# Antibody side chains at the YsmB interface

The target is the HTH-type transcriptional regulator YsmB from Bacillales.

Target sequence: MSERFPEYVIQIEQRLRQIAAIVRRKGRQLLDSYGITPPQFDALLILNREGTLTIGDLSNRLYLAYSTTTDLVDRLERAQLVARQRDHQDRRVVRVQLLPAGAELIERVLDARRAYLQRTLQHLEPEEHAQVLRVLDILYTHMEN

Starting antibody Fv, with each chain numbered sequentially: VH: QVQLQESGPGLVKPSETLSLTCTVSGFSVSKSTWHWVRQAPGKGLEWLGVIDKNRNTQYNTPFTSRLTISVDTSKNQFSLKLSSVTAADTAVYYCARMSSSGRDHWGQGTLVTVSS VL: EIVLTQSPDFQSVTPKEKVTITCRASQSVNINLHWYQQKPDQSPKLLIKHATTLESGIPSRFSGSGSGTDFTLTINSLEAEDAATYYCQQLKIVPYTFGQGTKLEIK

Modelled complex:
Amino acid sequence: MSERFPEYVIQIEQRLRQIAAIVRRKGRQLLDSYGITPPQFDALLILNREGTLTIGDLSNRLYLAYSTTTDLVDRLERAQLVARQRDHQDRRVVRVQLLPAGAELIERVLDARRAYLQRTLQHLEPEEHAQVLRVLDILYTHMEN
Amino acid sequence: QVQLQESGPGLVKPSETLSLTCTVSGFSVSKSTWHWVRQAPGKGLEWLGVIDKNRNTQYNTPFTSRLTISVDTSKNQFSLKLSSVTAADTAVYYCARMSSSGRDHWGQGTLVTVSS
Amino acid sequence: EIVLTQSPDFQSVTPKEKVTITCRASQSVNINLHWYQQKPDQSPKLLIKHATTLESGIPSRFSGSGSGTDFTLTINSLEAEDAATYYCQQLKIVPYTFGQGTKLEIK
């Protein structure tokens, strides 16, 4: 079991998992203050990145059942963070649109995470900022797919 | 260093459309949400509406039929149009960024007077 | 729509006194309440965000407290430059309403 992976792979996986958990905790109090759960916030992030999506598309992106995604969208709509709209070509298709209030919430949460990260990065030399970004870009590019 | 500056006519006739532009410098208008707020002389602040990166809008309830907020990315500007104005629309109009990705940024405000 | 009611509407105060301004929301906004200072002929200036967080560059004599529906802005040892109108604003639910304002004057 442990012999299948080089030590550096184990340590990198551990650090990525730990760092991601820490960063995600920053801004959780703000999410809680809006009554928004992490899956609901993930839906907002997907809509922000990809634009207006059908319930089915959103369900697929979230890895959630269609009915669960509908309930999630109901809560976001009541909070005025998203709006439903009928598809112009097929009235049976419902699309979910991010509203300005949803975009504001995203920005507020990400700002809290970035403020925390900025304080951490002050312990690095300026050259190290560029190195970290380069390595993260390489990793992200090869993980995308 | 983000700066916002309102511009437009200081005098508008009743029943006409009030039109203002906010010029953004030091930041891309396409990367944030943008707000309009007004203040009638001697009165409090009144939030009017917001526009996001995808040009979606939300307006304060009394203004939903009269207010249009839009973005011109080529000029790095966002704009306000308020139709069918009356004397009650006389106010100082502010453009603002209220996002948490930085500090609040407000324009200096511009007085618009509605008078015949 | 969430109505914010400030108290008092107006207060004449002596320098170095402690000043307390309240803001009551018609329904819970949790911590999603900001405080602004506005001097005559100036744009509003953010003092406190998220009910209690002092904005960078704001003197430490300003503090905010509360959550839910009841919020307080406190100025410890008022200075002459603090003569202004103060507004609360909620940012939980559109429309992002302001309180009616509290005007502070110096005696």
């Amino acid at each position: 079991m442990s012999e299948r992976f080089p030590e550096y792979v184990i340590q990198i996986e551990q650090r990525l998992r730990q760092i991601a958990a820490i960063v995600r905790r920053k801004g959780r109090q703000l999410l809680d203050s809006y009554g928004i759960t992490p899956p609901q916030f993930d839906a907002l992030l997907i809509l922000n990145r990809e634009g207006t999506l059908t319930i089915g598309d959103l369900s697929n992106r979230l890895y959630l059942a269609y009915s669960t995604t509908t309930d999630l969208v109901d809560r976001l709509e009541r909070a005025q963070l998203v709006a439903r709209q009928r598809d112009h070509q097929d009235r049976r298709v419902v699309r979910v649109q991010l509203l300005p209030a949803g975009a504001e919430l995203i920005e507020r949460v990400l700002d809290a995470r970035r403020a925390y990260l900025q304080r951490t990065l002050q312990h690095l030399e300026p050259e190290e900022h560029a190195q970290v970004l380069r390595v993260l870009d390489i990793l992200y590019t090869h993980m995308e797919n | 260093q983000v700066q916002l500056q309102e511009s437009g006519p200081g005098l508008v006739k009743p029943s006409e459309t009030l039109s203002l532009t906010c010029t953004v410098s030091g930041f891309s208008v396409s990367k944030s949400t943008w707000h309009w707020v007004r203040q009638a002389p001697g009165k409090g602040l009144e939030w009017l509406g917001v526009i996001d990166k995808n040009r979606n809008t939300q307006y304060n309830t009394p203004f939903t039929s009269r207010l249009t907020i839009s973005v011109d990315t080529s000029k790095n500007q966002f704009s306000l149009k308020l139709s069918s104005v009356t004397a009650a629309d006389t106010a100082v109009y502010y453009c603002a960024r209220m996002s948490s990705s930085g500090r609040d940024h407000w324009g200096q405000g511009t007085l618009v007077t509605v008078s015949s | 729509e969430i109505v914010l009611t400030q108290s008092p509407d107006f207060q004449s105060v002596t320098p170095k006194e402690k000043v307390t301004i309240t803001c009551r929301a018609s329904q819970s906004v949790n911590i999603n309440l900001h405080w602004y200072q506005q001097k005559p002929d100036q744009s509003p200036k953010l003092l406190i965000k998220h009910a209690t967080t002092l904005e960078s560059g704001i003197p430490s004599r300003f503090s905010g407290s509360g959550s839910g529906t009841d919020f307080t802005l406190t100025i410890n040892s008022l200075e002459a430059e603090d003569a202004a109108t103060y507004y609360c604003q909620q940012l939980k639910i559109v429309p992002y309403t302001f309180g009616q304002g509290t005007k502070l004057e110096i005696k």

All structures and binding effects described here come from computation rather than measurement.

## Light-chain CDR-L3 and CDR-L1

With light-chain V94Y, the binder is predicted to hold the target less firmly than the starting design does. The valine in CDR-L3 only grazes target Q80 and A101. A tyrosine may be too large here, but its placement is uncertain, so the contacts cannot confirm this.

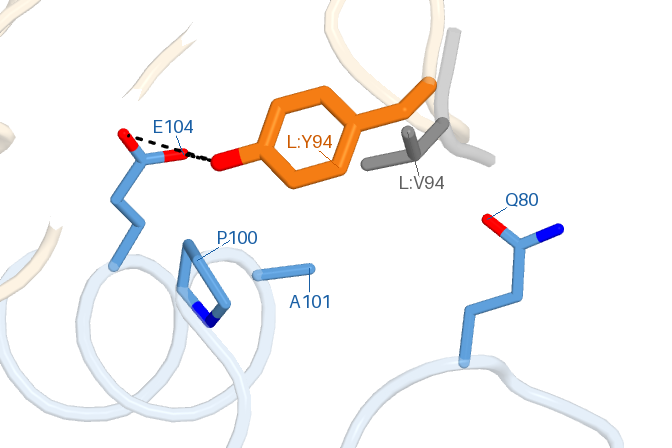
Light-chain V94Y, with the old side chain in gray, the new one in orange, and target Q80, P100, A101 and E104 in blue. These views use one predicted model apiece and draw its polar contacts as dashes; the description keeps to bonds found in a majority of the models.

The next mutant carries light-chain N32L, and modelled binding rises. The asparagine in CDR-L1 hydrogen-bonds to the side chain and backbone of target S33 and rests against target Y34. Leucine gives up those bonds and lies against both residues. Nearby, light-chain N30 gains a bond to the target S33 backbone, while light-chain K92 loses contact with target Y34.

A nonpolar side chain plausibly suits this spot because it costs less to remove from water than an amide. This mutant becomes the parent, the design on which further mutations are made and judged.

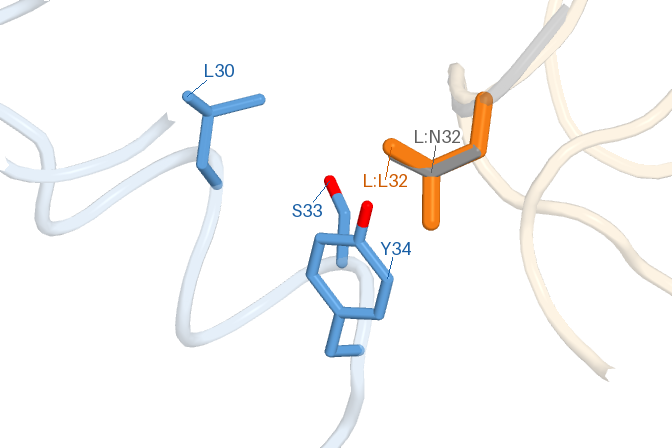
Light-chain N32L beside target L30, S33 and Y34.

## Around target P100, E104 and E107

Relative to the parent, heavy-chain T33N makes the predicted interaction weaker. Both side chains at this CDR-H1 position touch and hydrogen-bond to target E104, and light-chain Y96 even gains a bond to that glutamate. The contacts do not explain the loss, though threonine's branched shape may fit better.

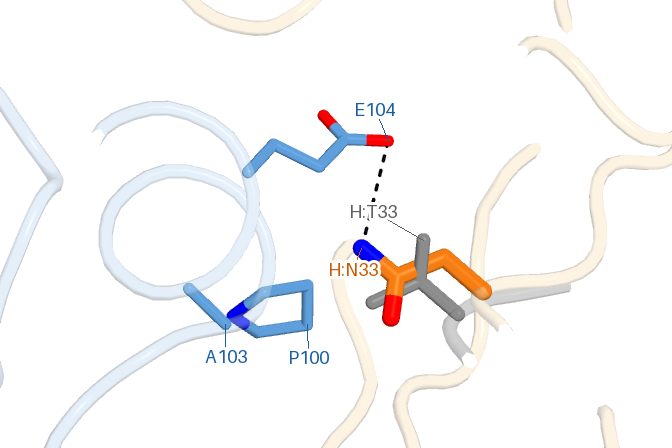
Heavy-chain T33N with target P100, A103 and E104.

For heavy-chain R97S, computed binding is equivalent to the parent's. The CDR-H3 arginine only brushes target E107 in the parent, and serine makes no lasting contact. Despite the opposite charges, that pairing appears to contribute little. Mutations that tie, like those that lose, are not carried forward.

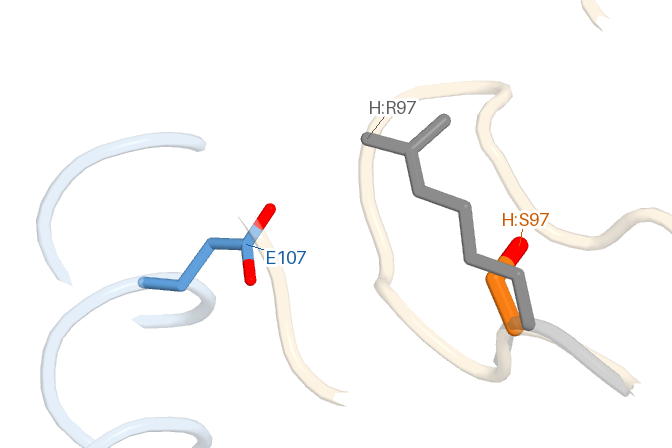
Heavy-chain R97S with target E107.

Heavy-chain V50T yields a binder expected to grip the target less firmly. Both residues at this CDR-H2 position sit against target P100, but heavy-chain T33 loses its hydrogen bond to target E104, and light-chain N30 shifts its bond from the backbone to the side chain of target S33. Threonine swaps a methyl group for a hydroxyl, probably a poorer neighbour for the nonpolar proline ring.

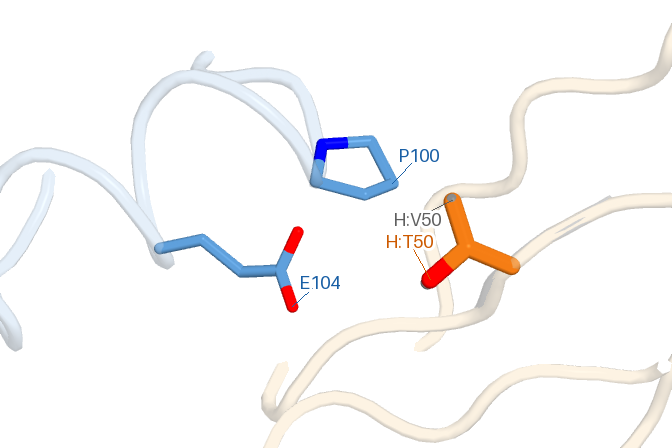
Heavy-chain V50T near target P100 and E104.

With heavy-chain M98L, the modelled hold is about as firm as the parent's. Methionine in CDR-H3 skims target E104, and leucine skims both E104 and R108. Neither seems engaged enough for the exchange to matter.

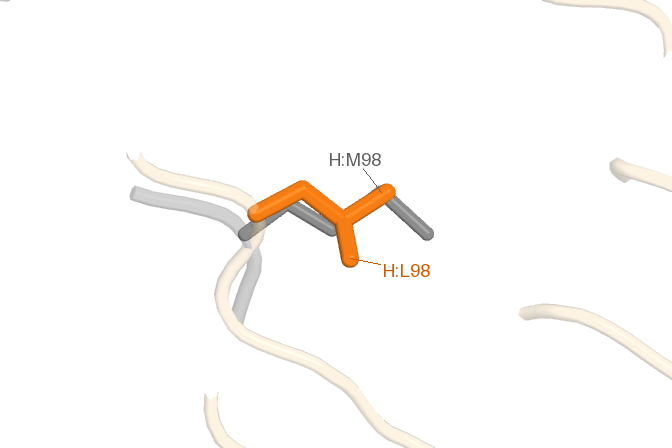
Heavy-chain M98L, with no target residue close enough to be drawn.

When light-chain L91M is tried, predicted binding holds steady. The CDR-L3 leucine makes glancing contact with target Y34 and R108, and methionine adds an equally faint touch on target E104. The backbone of heavy-chain S101 gains a hydrogen bond to target D111, without evident benefit.

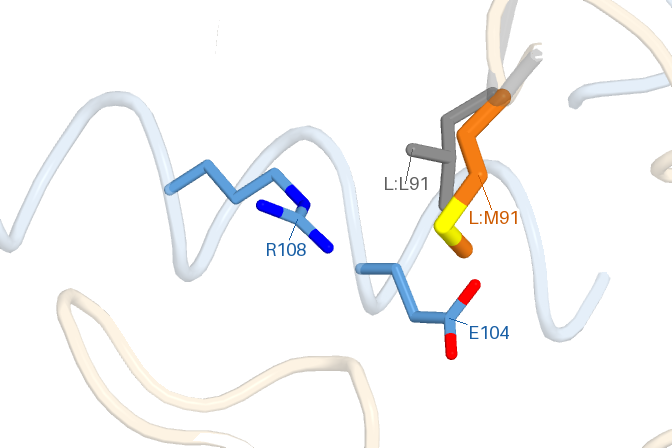
Light-chain L91M with target E104 and R108.

Relative to the parent, heavy-chain R97Y makes the computed interaction neither stronger nor weaker. The marginal contact with target E107 disappears, and tyrosine finds no stable partner on the target. Charged, small and aromatic residues thus fare alike here, suggesting that the position carries little load.

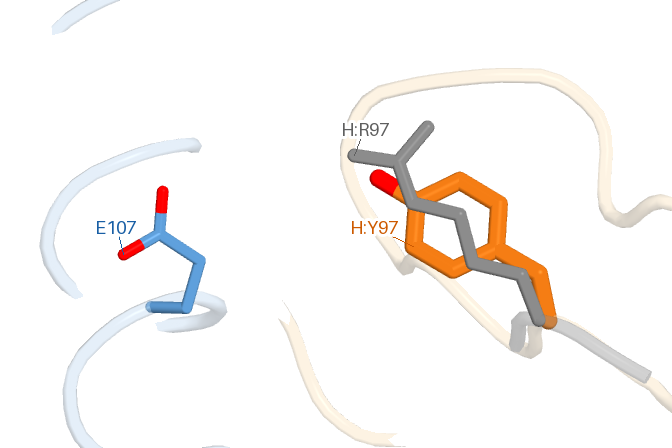
Heavy-chain R97Y with target E107.

Heavy-chain S99Y comes out level with the parent in the prediction. The CDR-H3 serine scarcely reaches target E107, whereas tyrosine lies against it. Covering a charged residue with a ring may cost as much in lost hydration as it gains in contact.

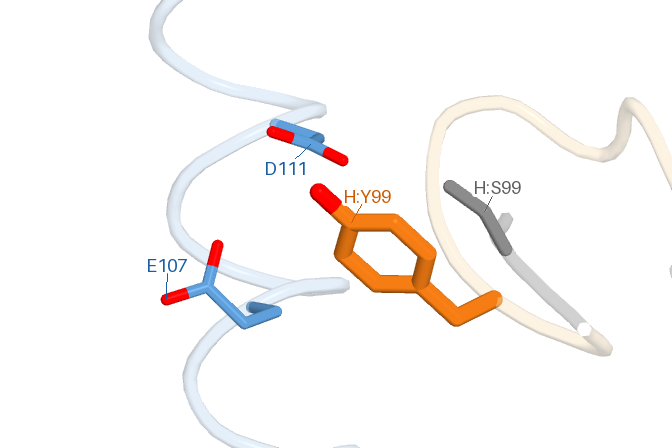
Heavy-chain S99Y beside target E107 and D111.

## CDR-H2 and the target strand

Heavy-chain D52L yields a binder predicted to grip far less firmly than the parent. Aspartate rests against target P100, while leucine cannot be placed reliably. Its greater bulk or lack of polarity may be responsible, but no dependable contacts settle the question.

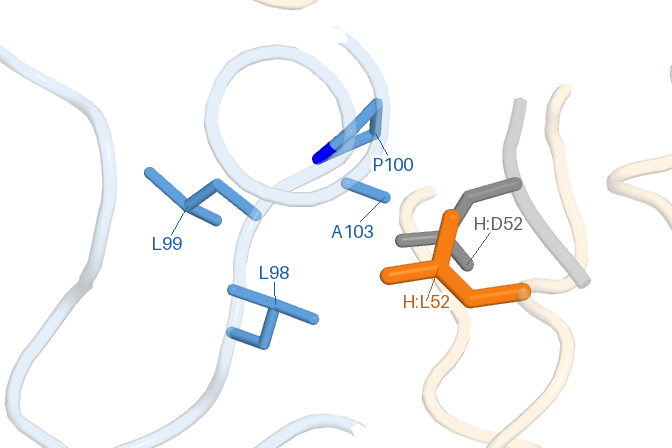
Heavy-chain D52L with target L98, L99, P100 and A103.

With heavy-chain D52S, the binder holds the target more firmly in the model. Serine keeps the contact with target P100. Heavy-chain N54 gains a hydrogen bond to the backbone of target L98, and heavy-chain N56 loses its contact with target P100.

Taken with the leucine result, this suggests that a small, uncharged, polar residue lets the loop settle against the strand. The mutation joins light-chain N32L in the new parent.

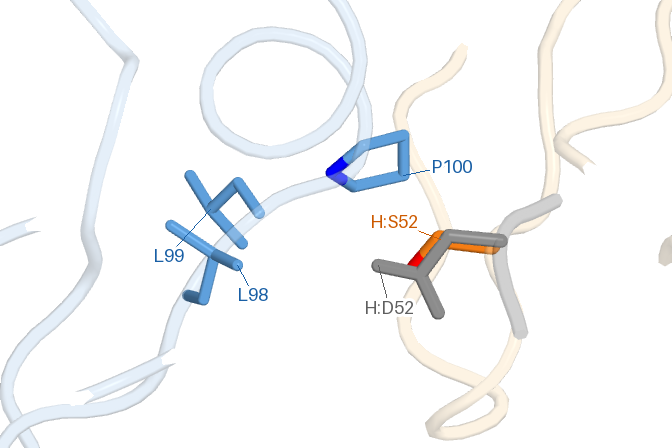
Heavy-chain D52S with target L98, L99 and P100.

On trying heavy-chain N56S, modelled binding stays about the same. Asparagine hydrogen-bonds to target Q97 and the target L98 backbone. Serine keeps only the backbone bond but nestles against target Q97 and L99, while heavy-chain T33 gains contact with target P100. The gains may offset the lost bond.

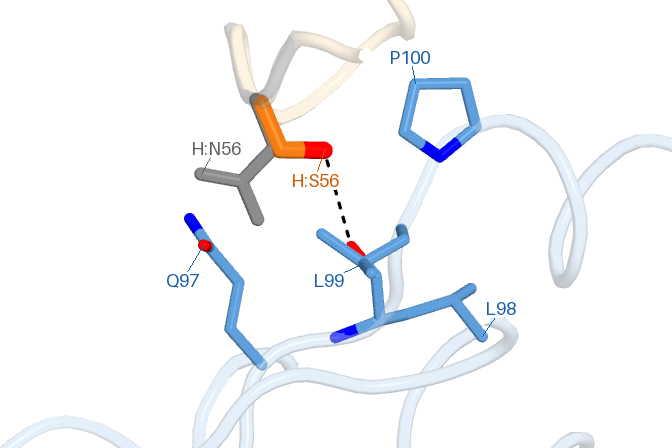
Heavy-chain N56S alongside target Q97, L98, L99 and P100.

Compared with the parent, heavy-chain Q58Y makes the predicted interaction much weaker. Glutamine hydrogen-bonds to the backbones of target Q80 and A101 while lying against target L99 and P100. Tyrosine's position is unresolved, but a rigid ring with one hydroxyl is unlikely to reproduce the amide's bridge between two target segments.

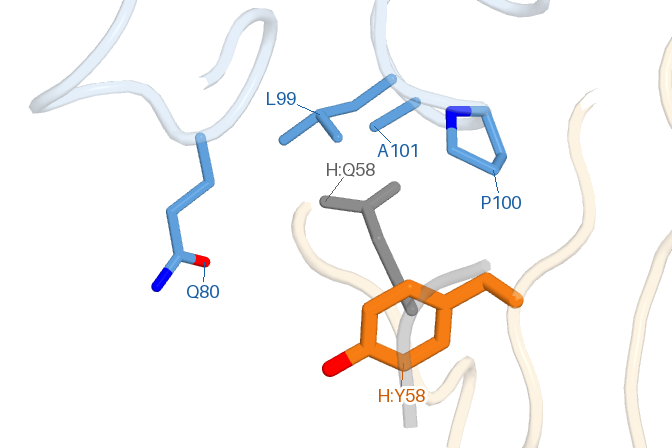
Heavy-chain Q58Y with target Q80, L99, P100 and A101.

For heavy-chain N56Q, the computed result matches the parent's. The longer amide keeps the hydrogen bond to target Q97, loses the one to the target L98 backbone, and leans on target Q97, L99 and P100. As with serine, added surface contact appears to make up for a bond.

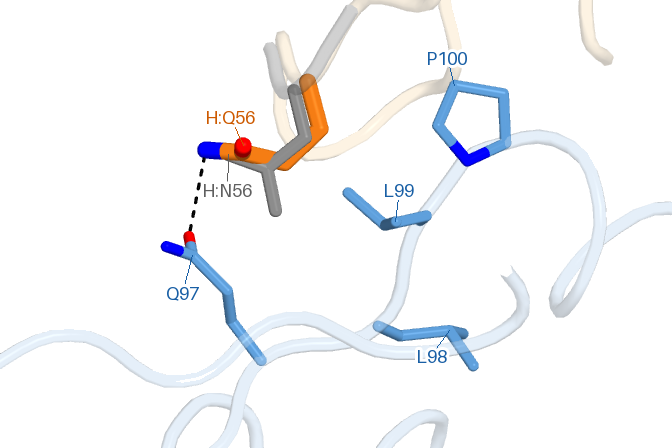
Heavy-chain N56Q alongside target Q97, L98, L99 and P100.

## Loops facing the target helices

Heavy-chain T33Y yields a binder with a far weaker predicted grip. Tyrosine spreads across target A103, E104 and E107 but lacks threonine's hydrogen bond to E104. Heavy-chain N54 also loses its bond to the target L98 backbone, and heavy-chain N56 returns to target P100, hinting that the ring displaces CDR-H2. Since asparagine keeps the bond to target E104 and still falls short, shape probably matters as well as bonding.

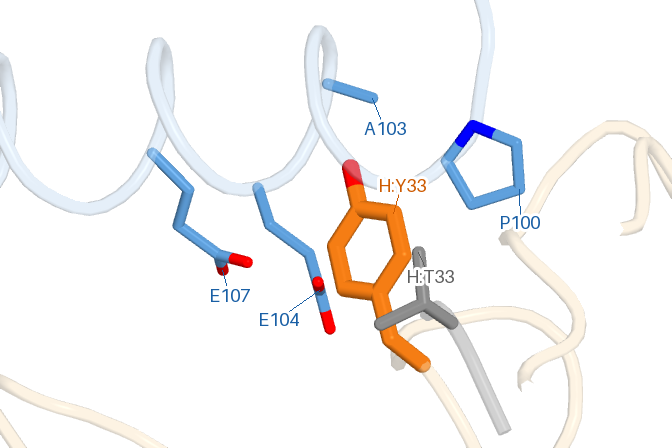
Heavy-chain T33Y with target P100, A103, E104 and E107.

With light-chain N30G, the binder is expected to hold the target more firmly. Asparagine touches target S33 and bonds to its backbone, whereas glycine hardly reaches it. The gains appear elsewhere: light-chain I31 meets target L30 and forms a backbone hydrogen bond to target S33, and light-chain H50 meets target R108. Glycine's small size and backbone freedom may let these neighbours seat better. The mutation is carried into the parent.

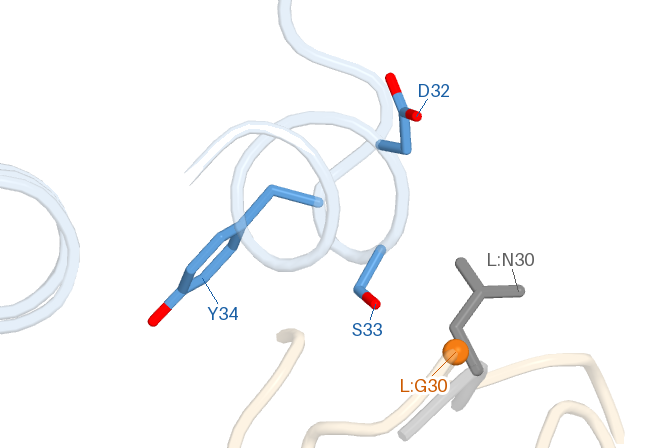
Light-chain N30G near target D32, S33 and Y34.

When heavy-chain S100V is tried, computed binding is essentially unchanged. The CDR-H3 serine just grazes target E107, while valine presses against target E107 and R108. The backbone of heavy-chain S101 loses a hydrogen bond to target D111, which may cancel the benefit.

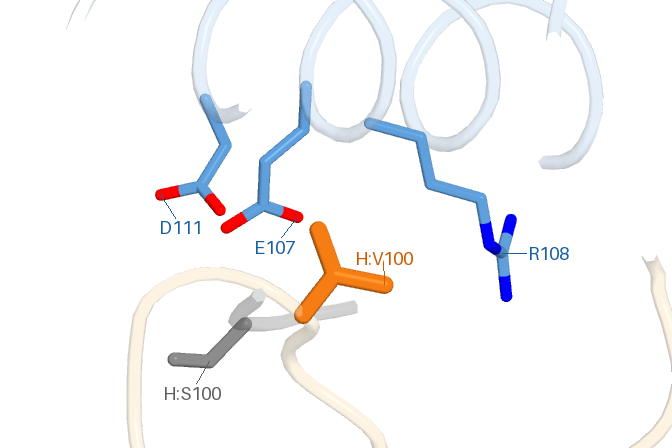
Heavy-chain S100V with target E107, R108 and D111.

## The interface as a whole

The best design in the series combines light-chain N30G and N32L with heavy-chain D52S. Its predicted binding is far better than the starting design's, and its interface is modelled with confidence.

Final sequence: VH: QVQLQESGPGLVKPSETLSLTCTVSGFSVSKSTWHWVRQAPGKGLEWLGVISKNRNTQYNTPFTSRLTISVDTSKNQFSLKLSSVTAADTAVYYCARMSSSGRDHWGQGTLVTVSS VL: EIVLTQSPDFQSVTPKEKVTITCRASQSVGILLHWYQQKPDQSPKLLIKHATTLESGIPSRFSGSGSGTDFTLTINSLEAEDAATYYCQQLKIVPYTFGQGTKLEIK

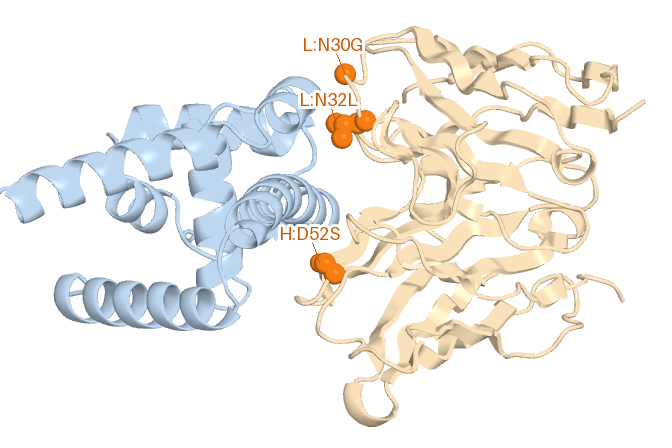
The final complex, with the target in pale blue, the binder in pale orange, and side chains that differ from the start as orange spheres.

Around target Q97 to A101, the predictions favor a closely fitted heavy-chain CDR-H2: nonpolar V50 and small, polar S52 against target P100, with Q58 bridging the backbones of target Q80 and A101. At target E104, they favor compact heavy-chain T33, which shares the hydrogen bonding with heavy-chain H35 and light-chain Y96. Near target S33 and Y34, they favor leucine at light-chain position 32 and glycine at light-chain position 30.

Heavy-chain positions 56 and 97 to 100 and light-chain position 91 tolerate the mutations tried, but extra contact there brings no predicted gain. The predictions argue against tyrosine at heavy-chain 33 or 58 and leucine at heavy-chain 52 most strongly, and also against asparagine at heavy-chain 33, threonine at heavy-chain 50 and tyrosine at light-chain 94. Overall, they favor side chains that fit their own site and leave their neighbours free to reach the target.